Substitutions in a minibinder against ribosomal protein L18

The target was the 50S ribosomal protein L18 of seed plants (Spermatophyta).

Target sequence: MESAYLADMVIPPPARMPAITKFVKPYILKMHFTNNFVSAQVIHTPSATVACAASSQEKVLRPSMESTRDVAAAAKIGKLLGERLLFNGIPAVSVSMSRDQKYHGKVKAVIDSLRAAGVKLL

Starting binder, our first template: MLERILRILREMRRELPASEEQLQTDVTVAINMLEDYEEELRREGRRRPRRMRRRMEEALDTIMETARTVARRTRGRLRRRAREILRILRQ

Folding the sequences together gives this model.
Amino acid sequence: MESAYLADMVIPPPARMPAITKFVKPYILKMHFTNNFVSAQVIHTPSATVACAASSQEKVLRPSMESTRDVAAAAKIGKLLGERLLFNGIPAVSVSMSRDQKYHGKVKAVIDSLRAAGVKLL
Amino acid sequence: MLERILRILREMRRELPASEEQLQTDVTVAINMLEDYEEELRREGRRRPRRMRRRMEEALDTIMETARTVARRTRGRLRRRAREILRILRQ
């Protein structure tokens, strides 16, 4: 419940509850792409912490990944992140794209695979 | 203009059948982009005019692509809503 208002905290208080979906985005998907890898993380906004993440640089993924930076890699990372989110009890996220990201290519692959894994987009 | 587009997108998301998973995702992403733009405008508005213009352009490009896709793949009210967005964007 995000109705608490903690004005004295360094971390901003949770949003008020006039309409939960419009004013509350507790889990935000952020994506980062380099020449060498794909990374996606979900931020718990009230605490400003990483709640869940997946990256093609993870050593446990090395045997199963044919590439680490292309659209196919992005799709695998999106699926993996989705599975991890559900395992950790996070059923829904909102998407936040940086100014250099558009909804196509690798960005689209992460988002679509995340949804296909069963995570709701808000 | 933006509030009208956001309202129409939300109506489209509500009306899309569950079988149209890709269209539901497309519309949700467009909604998220416009919501992010509005939130950033509230926080940083006039301080960063070039950044805000770029963010607006990116959101509108995505919304235009989404509306075109919905118009092609649906009929009736969904198609009309998609075409209304395109009409607004051409003004």

Every structure and outcome here came from prediction rather than measurement.

Variant 1. We began with E to Q at position 21 and V to I at position 29. E21 grazed the target's R115, while V29 sat against its Y103 and I111. Predicted affinity decreased relative to the template. The model could not place this binder reliably. Isoleucine adds just one carbon, so the fit at 29 may have been tight, though the lost charge at 21 could also have mattered.

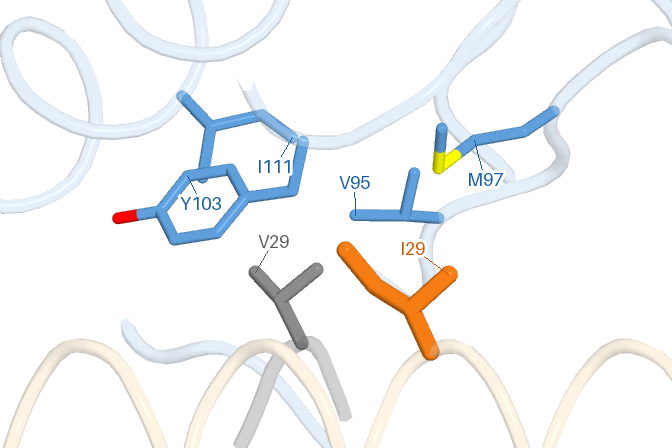
V to I at position 29, old side chain gray and new orange, with target V95, M97, Y103 and I111 in blue. Only one of the repeated predictions is pictured each time, with dashes for its possible hydrogen bonds; the discussion ignores those that don't recur across predictions.

Variant 2. Next came V to W at position 29 and E to Q at position 35. The valine touched target Y103 and I111, and the glutamate formed a salt bridge with target K25. Scored against the template, binding was predicted to be far worse. No dependable complex emerged. Tryptophan plausibly overfilled the valine's space, while glutamine gave up a charge pair.

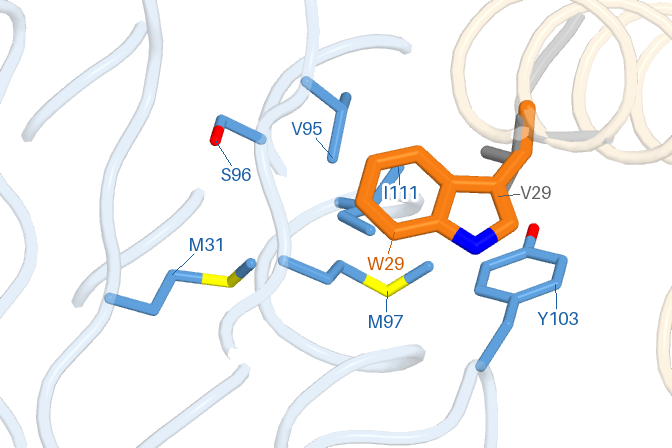
V to W at position 29, overlaid on the template's pose, near target M97, Y103 and I111.

Variant 3. This combined T to D at position 25 with N to W at position 32. T25 hydrogen-bonded to target R115, and N32 to the backbone of target V95 and L122. Modelled binding deteriorated, and the binder's placement became uncertain. Tryptophan cannot reproduce the hydrogen bonding of a small amide, which offered one explanation, though the aspartate may have contributed.

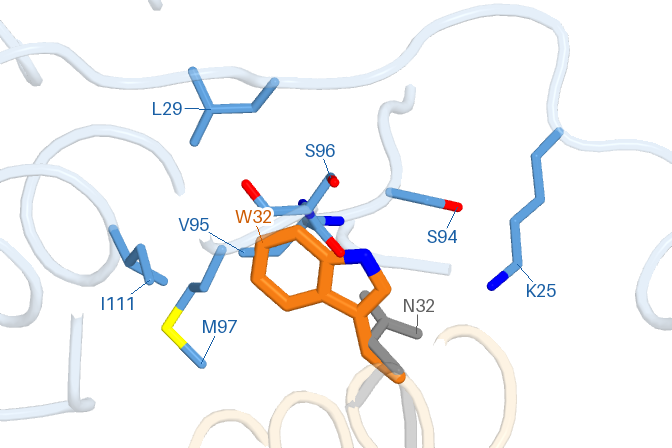
N to W at position 32, overlaid on the template's pose, near target S94, V95 and S96.

Variant 4. The sole substitution was M to A at position 52, a site in the binder's third helix with no persistent target contact. Per the model, it probably enhanced recognition of the target. Alanine made no lasting contact either, so the contacts did not explain the gain. This variant became the template.

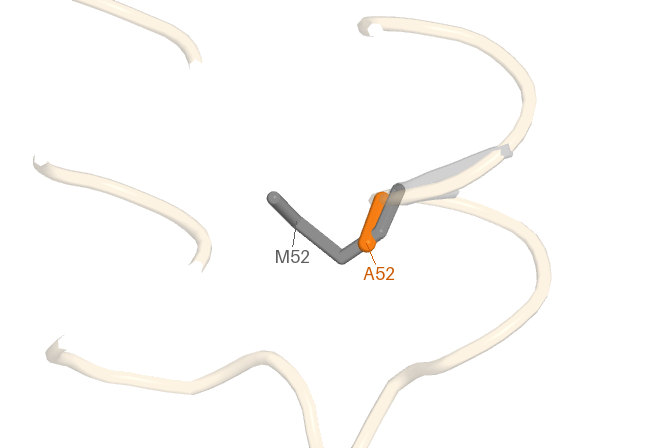
M to A at position 52, with no target residue near enough to draw.

Variant 5. Here we had T to K at position 28 and R to Q at position 54. T28 rested against target L121 and L122, and R54 lay near the similarly charged target R99. The prediction was a far poorer binder than the template, with no trustworthy bound arrangement. A long, charged lysine beside two leucines may have cost more than any relief of repulsion could repay.

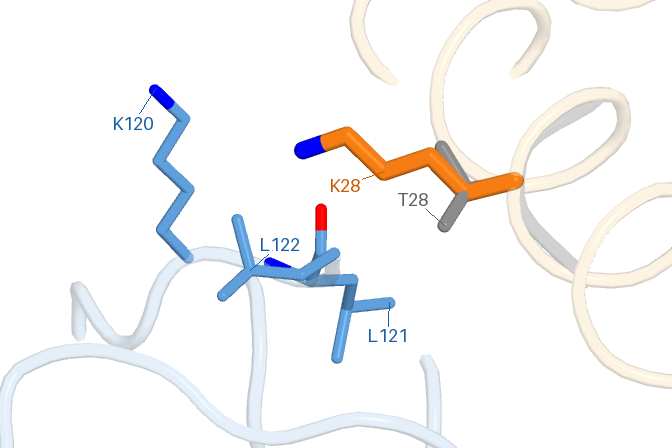
T to K at position 28, overlaid on the template's pose, near target K120, L121 and L122.

Variant 6. D to M at position 26 replaced an aspartate that only brushed target Y103 in this template. Computed affinity decreased, and the new contacts could not be established. The aspartate had hydrogen-bonded to that tyrosine in the starting design, so a short polar group may have suited the site better than methionine.

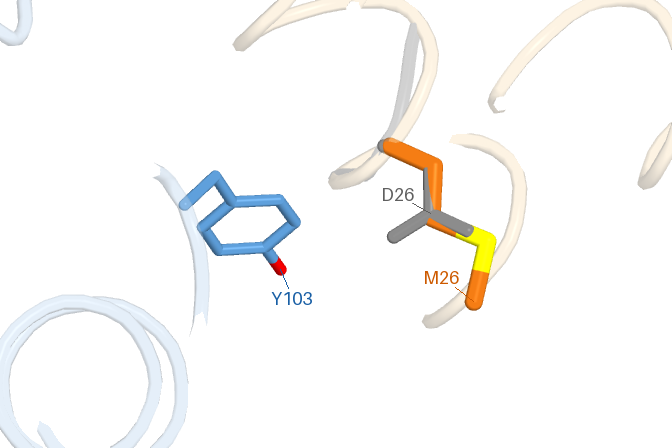
D to M at position 26, overlaid on the template's pose, beside target Y103.

Variant 7. This paired E to Q at position 35 with R to W at position 54. E35 held the salt bridge to target K25, and R54 faced target R99. Compared with the template, predicted binding was judged worse. Q35 still touched the lysine but lost the bridge, while W54 lay against R99 and hydrogen-bonded to its backbone. The lost charge pair possibly outweighed the contacts gained here and elsewhere.

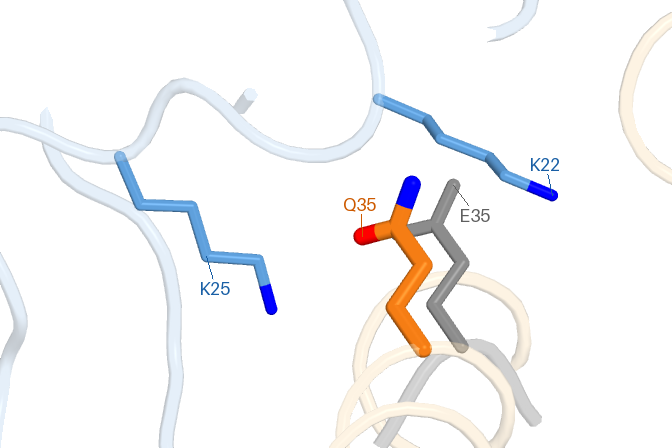
E to Q at position 35, with target K22 and K25.

Variant 8. We then saw T to W at position 28 and N to L at position 32. The threonine contacted target L121 and L122, and the asparagine bonded to the backbone of target V95 and L122. Predicted binding deteriorated sharply, leaving no credible placement. Leucine is close to asparagine in size, but its side chain cannot hydrogen-bond, and the tryptophan may have added crowding.

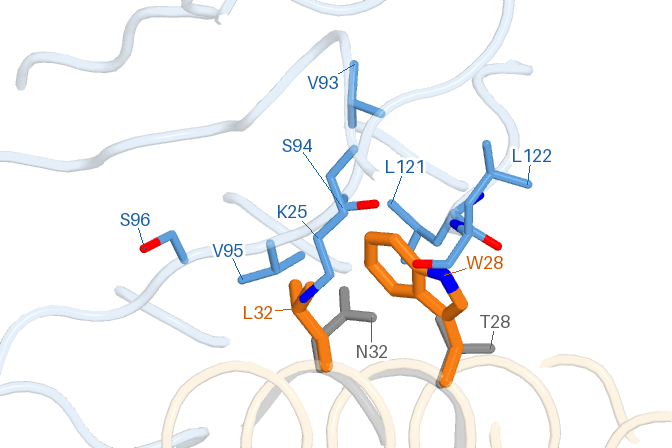
T to W at position 28 and N to L at position 32, overlaid on the template's pose, near target V95, L121 and L122.

Variant 9. N to M at position 32 came with R to F at position 42. N32 gripped the target's backbone, whereas R42 had no regular partner on the target. According to the model, the pair probably impaired recognition severely. The complex was unresolved, but the loss of the amide's hydrogen bonds seemed the likelier cause.

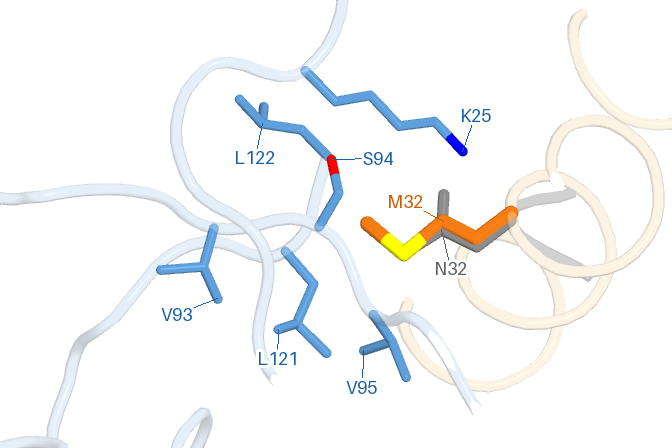
N to M at position 32, overlaid on the template's pose, near target S94, V95 and L122.

Variant 10. A to M at position 52 restored the original residue, alongside T to I at position 66. Neither outgoing residue consistently touched the target. This was predicted to be a far better binder, and it became the template. M52 still lacked a stable contact, but I66 now met target Y103, as did the binder's D26 and T62. The binder's Q22 switched its hydrogen bond from target Y103 to D112. Because only I66 distinguished this variant from the start, it accounted for the gain over that design, perhaps by giving the tyrosine ring a more hydrophobic neighbor.

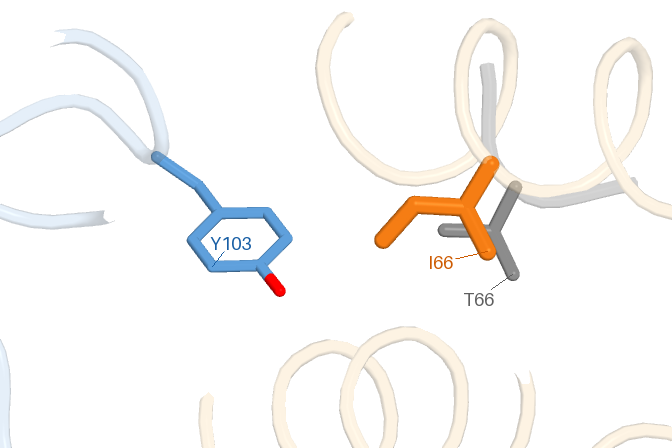
T to I at position 66, beside target Y103.

Variant 11. R to D at position 55 reversed the charge of a residue that lay along target R99 and hydrogen-bonded to the backbone of target M97. Against the new template, expected affinity decreased. D55 kept contact with R99 and formed a salt bridge to it, but lost the backbone bond. Side-chain reach may have mattered more here than complementary charge.

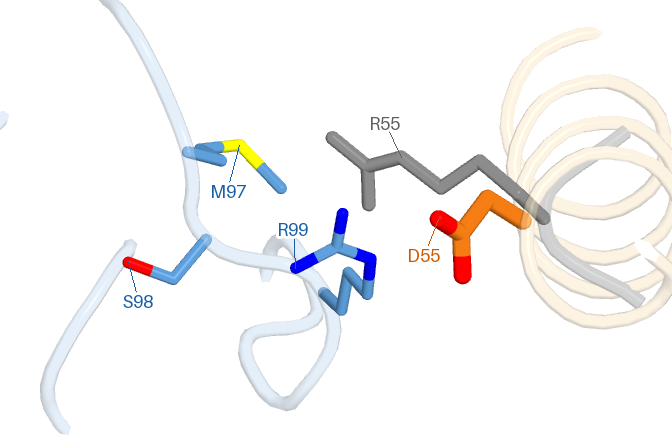
R to D at position 55, with target M97, S98 and R99.

Variant 12. The substitutions were T to E at position 25 and R to W at position 51. T25 now leaned on target L121, and R51 on target R99. The model judged binding far worse than the template's and gave no reliable geometry. Either a carboxylate beside the leucine or a bulky ring at 51 could have been responsible.

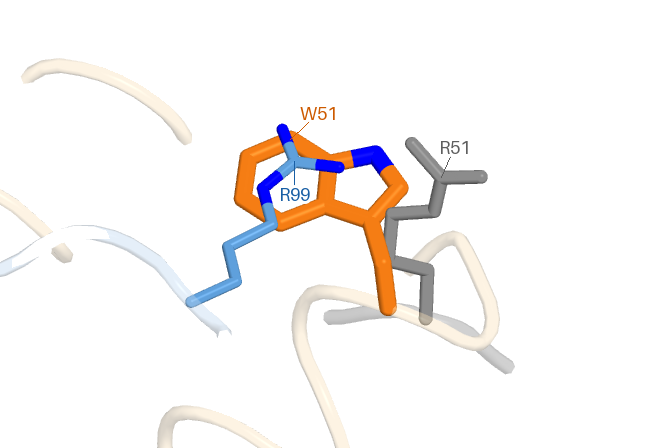
R to W at position 51, overlaid on the template's pose, beside target R99.

Variant 13. This joined R to K at position 55 with E to N at position 58. R55 contacted the target's M97 backbone and R99, while E58 only skimmed that arginine. Predicted binding improved, and both substitutions entered the template. K55 lost the backbone bond but stayed against R99, and N58 hydrogen-bonded to the R99 backbone and touched target K102. Elsewhere, the binder's N32 settled against target S94 and V95, although its I66 left target Y103 and its D36 lost a salt bridge to target K25. A closer fit to the target's loop was a plausible reason, but neither substitution was tested alone.

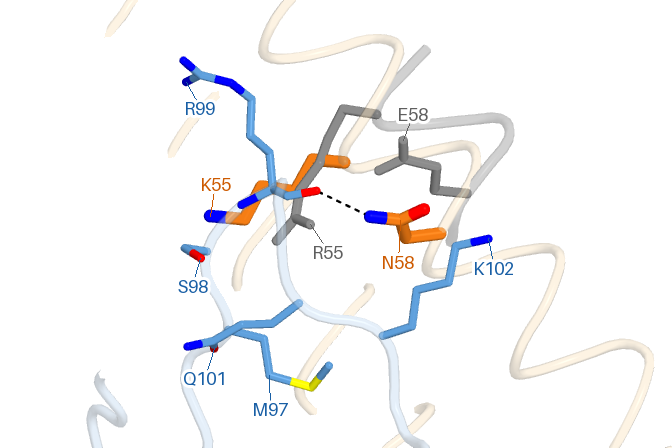
R to K at position 55 and E to N at position 58, with target M97, R99 and K102.

Variant 14. Next were D to Y at position 36 and T to I at position 62. D36 now hydrogen-bonded to target S96, and T62 rested on target Y103. The model indicated that recognition was probably much impaired, and it found no convincing placement. Tyrosine may have been too large to sit against the target's strand, though the isoleucine could not be excluded as a cause.

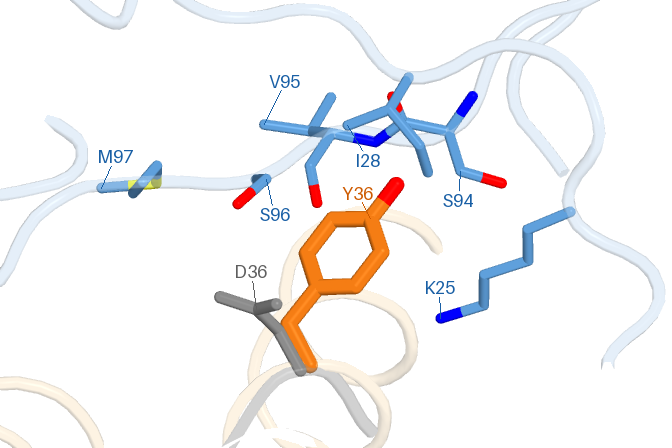
D to Y at position 36, overlaid on the template's pose, near target K25, S94 and S96.

Variant 15. N to M at position 32 was paired with T to F at position 62. The asparagine bonded to the backbone of target V95 and L122, and the threonine adjoined target Y103. By prediction, this was likely a much poorer binder than the template. Its contacts could not be assigned. Every variant lacking N32 had fallen behind, which pointed to the amide, although each carried a second substitution.

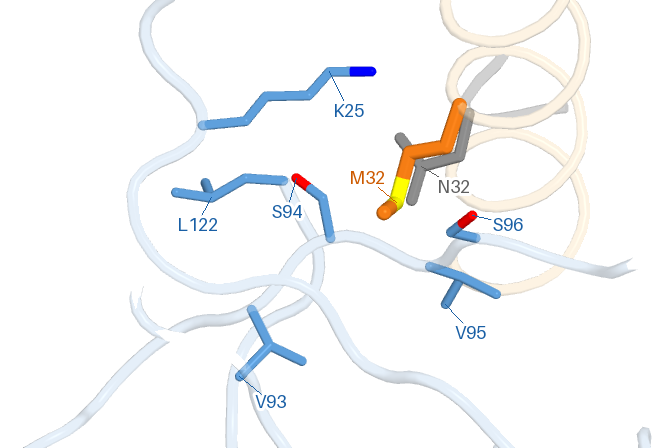
N to M at position 32, overlaid on the template's pose, near target V95, S96 and L122.

Variant 16. Here R to D at position 51 accompanied T to W at position 62. R51 touched target R99 despite their like charges, and T62 touched target Y103. Computed affinity was roughly maintained, and the template stayed unchanged. D51 made a salt bridge with R99, and W62 lay against Y103. The binder's D26 lost its hold on that tyrosine, while its Q22 gained a hydrogen bond to it. Gains and losses may have cancelled, and position 62 could apparently accommodate a large ring in this setting.

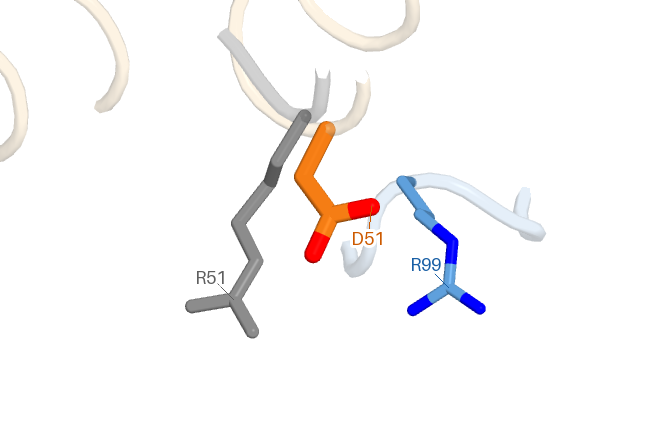
R to D at position 51, with the template overlaid on the new pose, beside target R99.

Variant 17. This carried V to L at position 29 and R to A at position 51. V29 nestled against target Y103 and I111, and R51 against target R99. Set beside the template, its modelled binding was judged far worse, with no well-defined complex. Leucine, like the other larger residues tried at 29, may have fitted poorly, though alanine also removed most of the side chain that met R99.

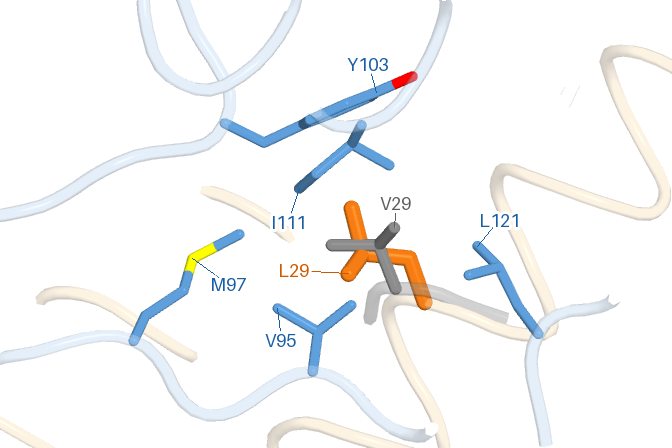
V to L at position 29, with target V95, M97, Y103 and I111.

The best design overall was variant 13: MLERILRILREMRRELPASEEQLQTDVTVAINMLEDYEEELRREGRRRPRRMRRKMENALDTIMEIARTVARRTRGRLRRRAREILRILRQ

It differed from the start by R to K at position 55, E to N at position 58 and T to I at position 66. Its predicted binding was far better, and its interface was modelled with confidence.

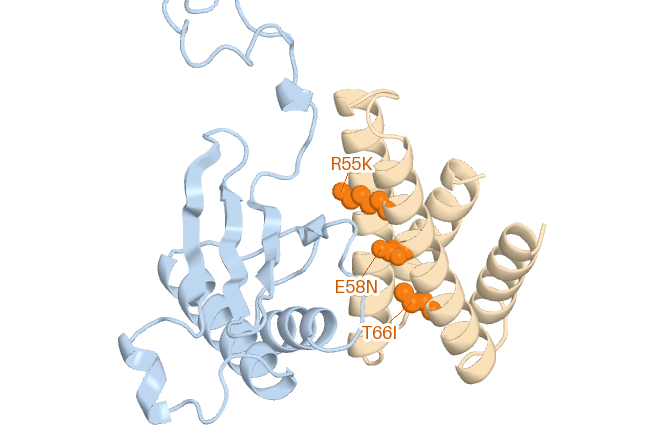
The final complex, target pale blue and binder pale orange, with side chains that differ from the start as orange spheres.

So what did this target want? On the binder's second helix, the predictions favored a compact threonine at 28 against target L121 and L122, a small hydrophobic valine at 29 against target Y103 and I111, and an asparagine at 32 bonding to the target's backbone. Around them, they favored aspartate at 26 for target Y103, glutamate at 35 for target K25 and aspartate at 36 for target S96. The binder's Q22 and M33 also made contacts but were never varied.

On the third helix, they favored a long side chain such as lysine at 55 together with asparagine at 58, both along the target's R99 loop, and isoleucine at 66, even though its direct contact did not persist. They disfavored larger residues at 28, 29 and 36, hydrophobic replacements at 26 and 32, acids at 25 and 55, and loss of the charge at 35. Most of these preferences were inferred from paired substitutions, so they were less certain than those isolated at 26, 55 and 66.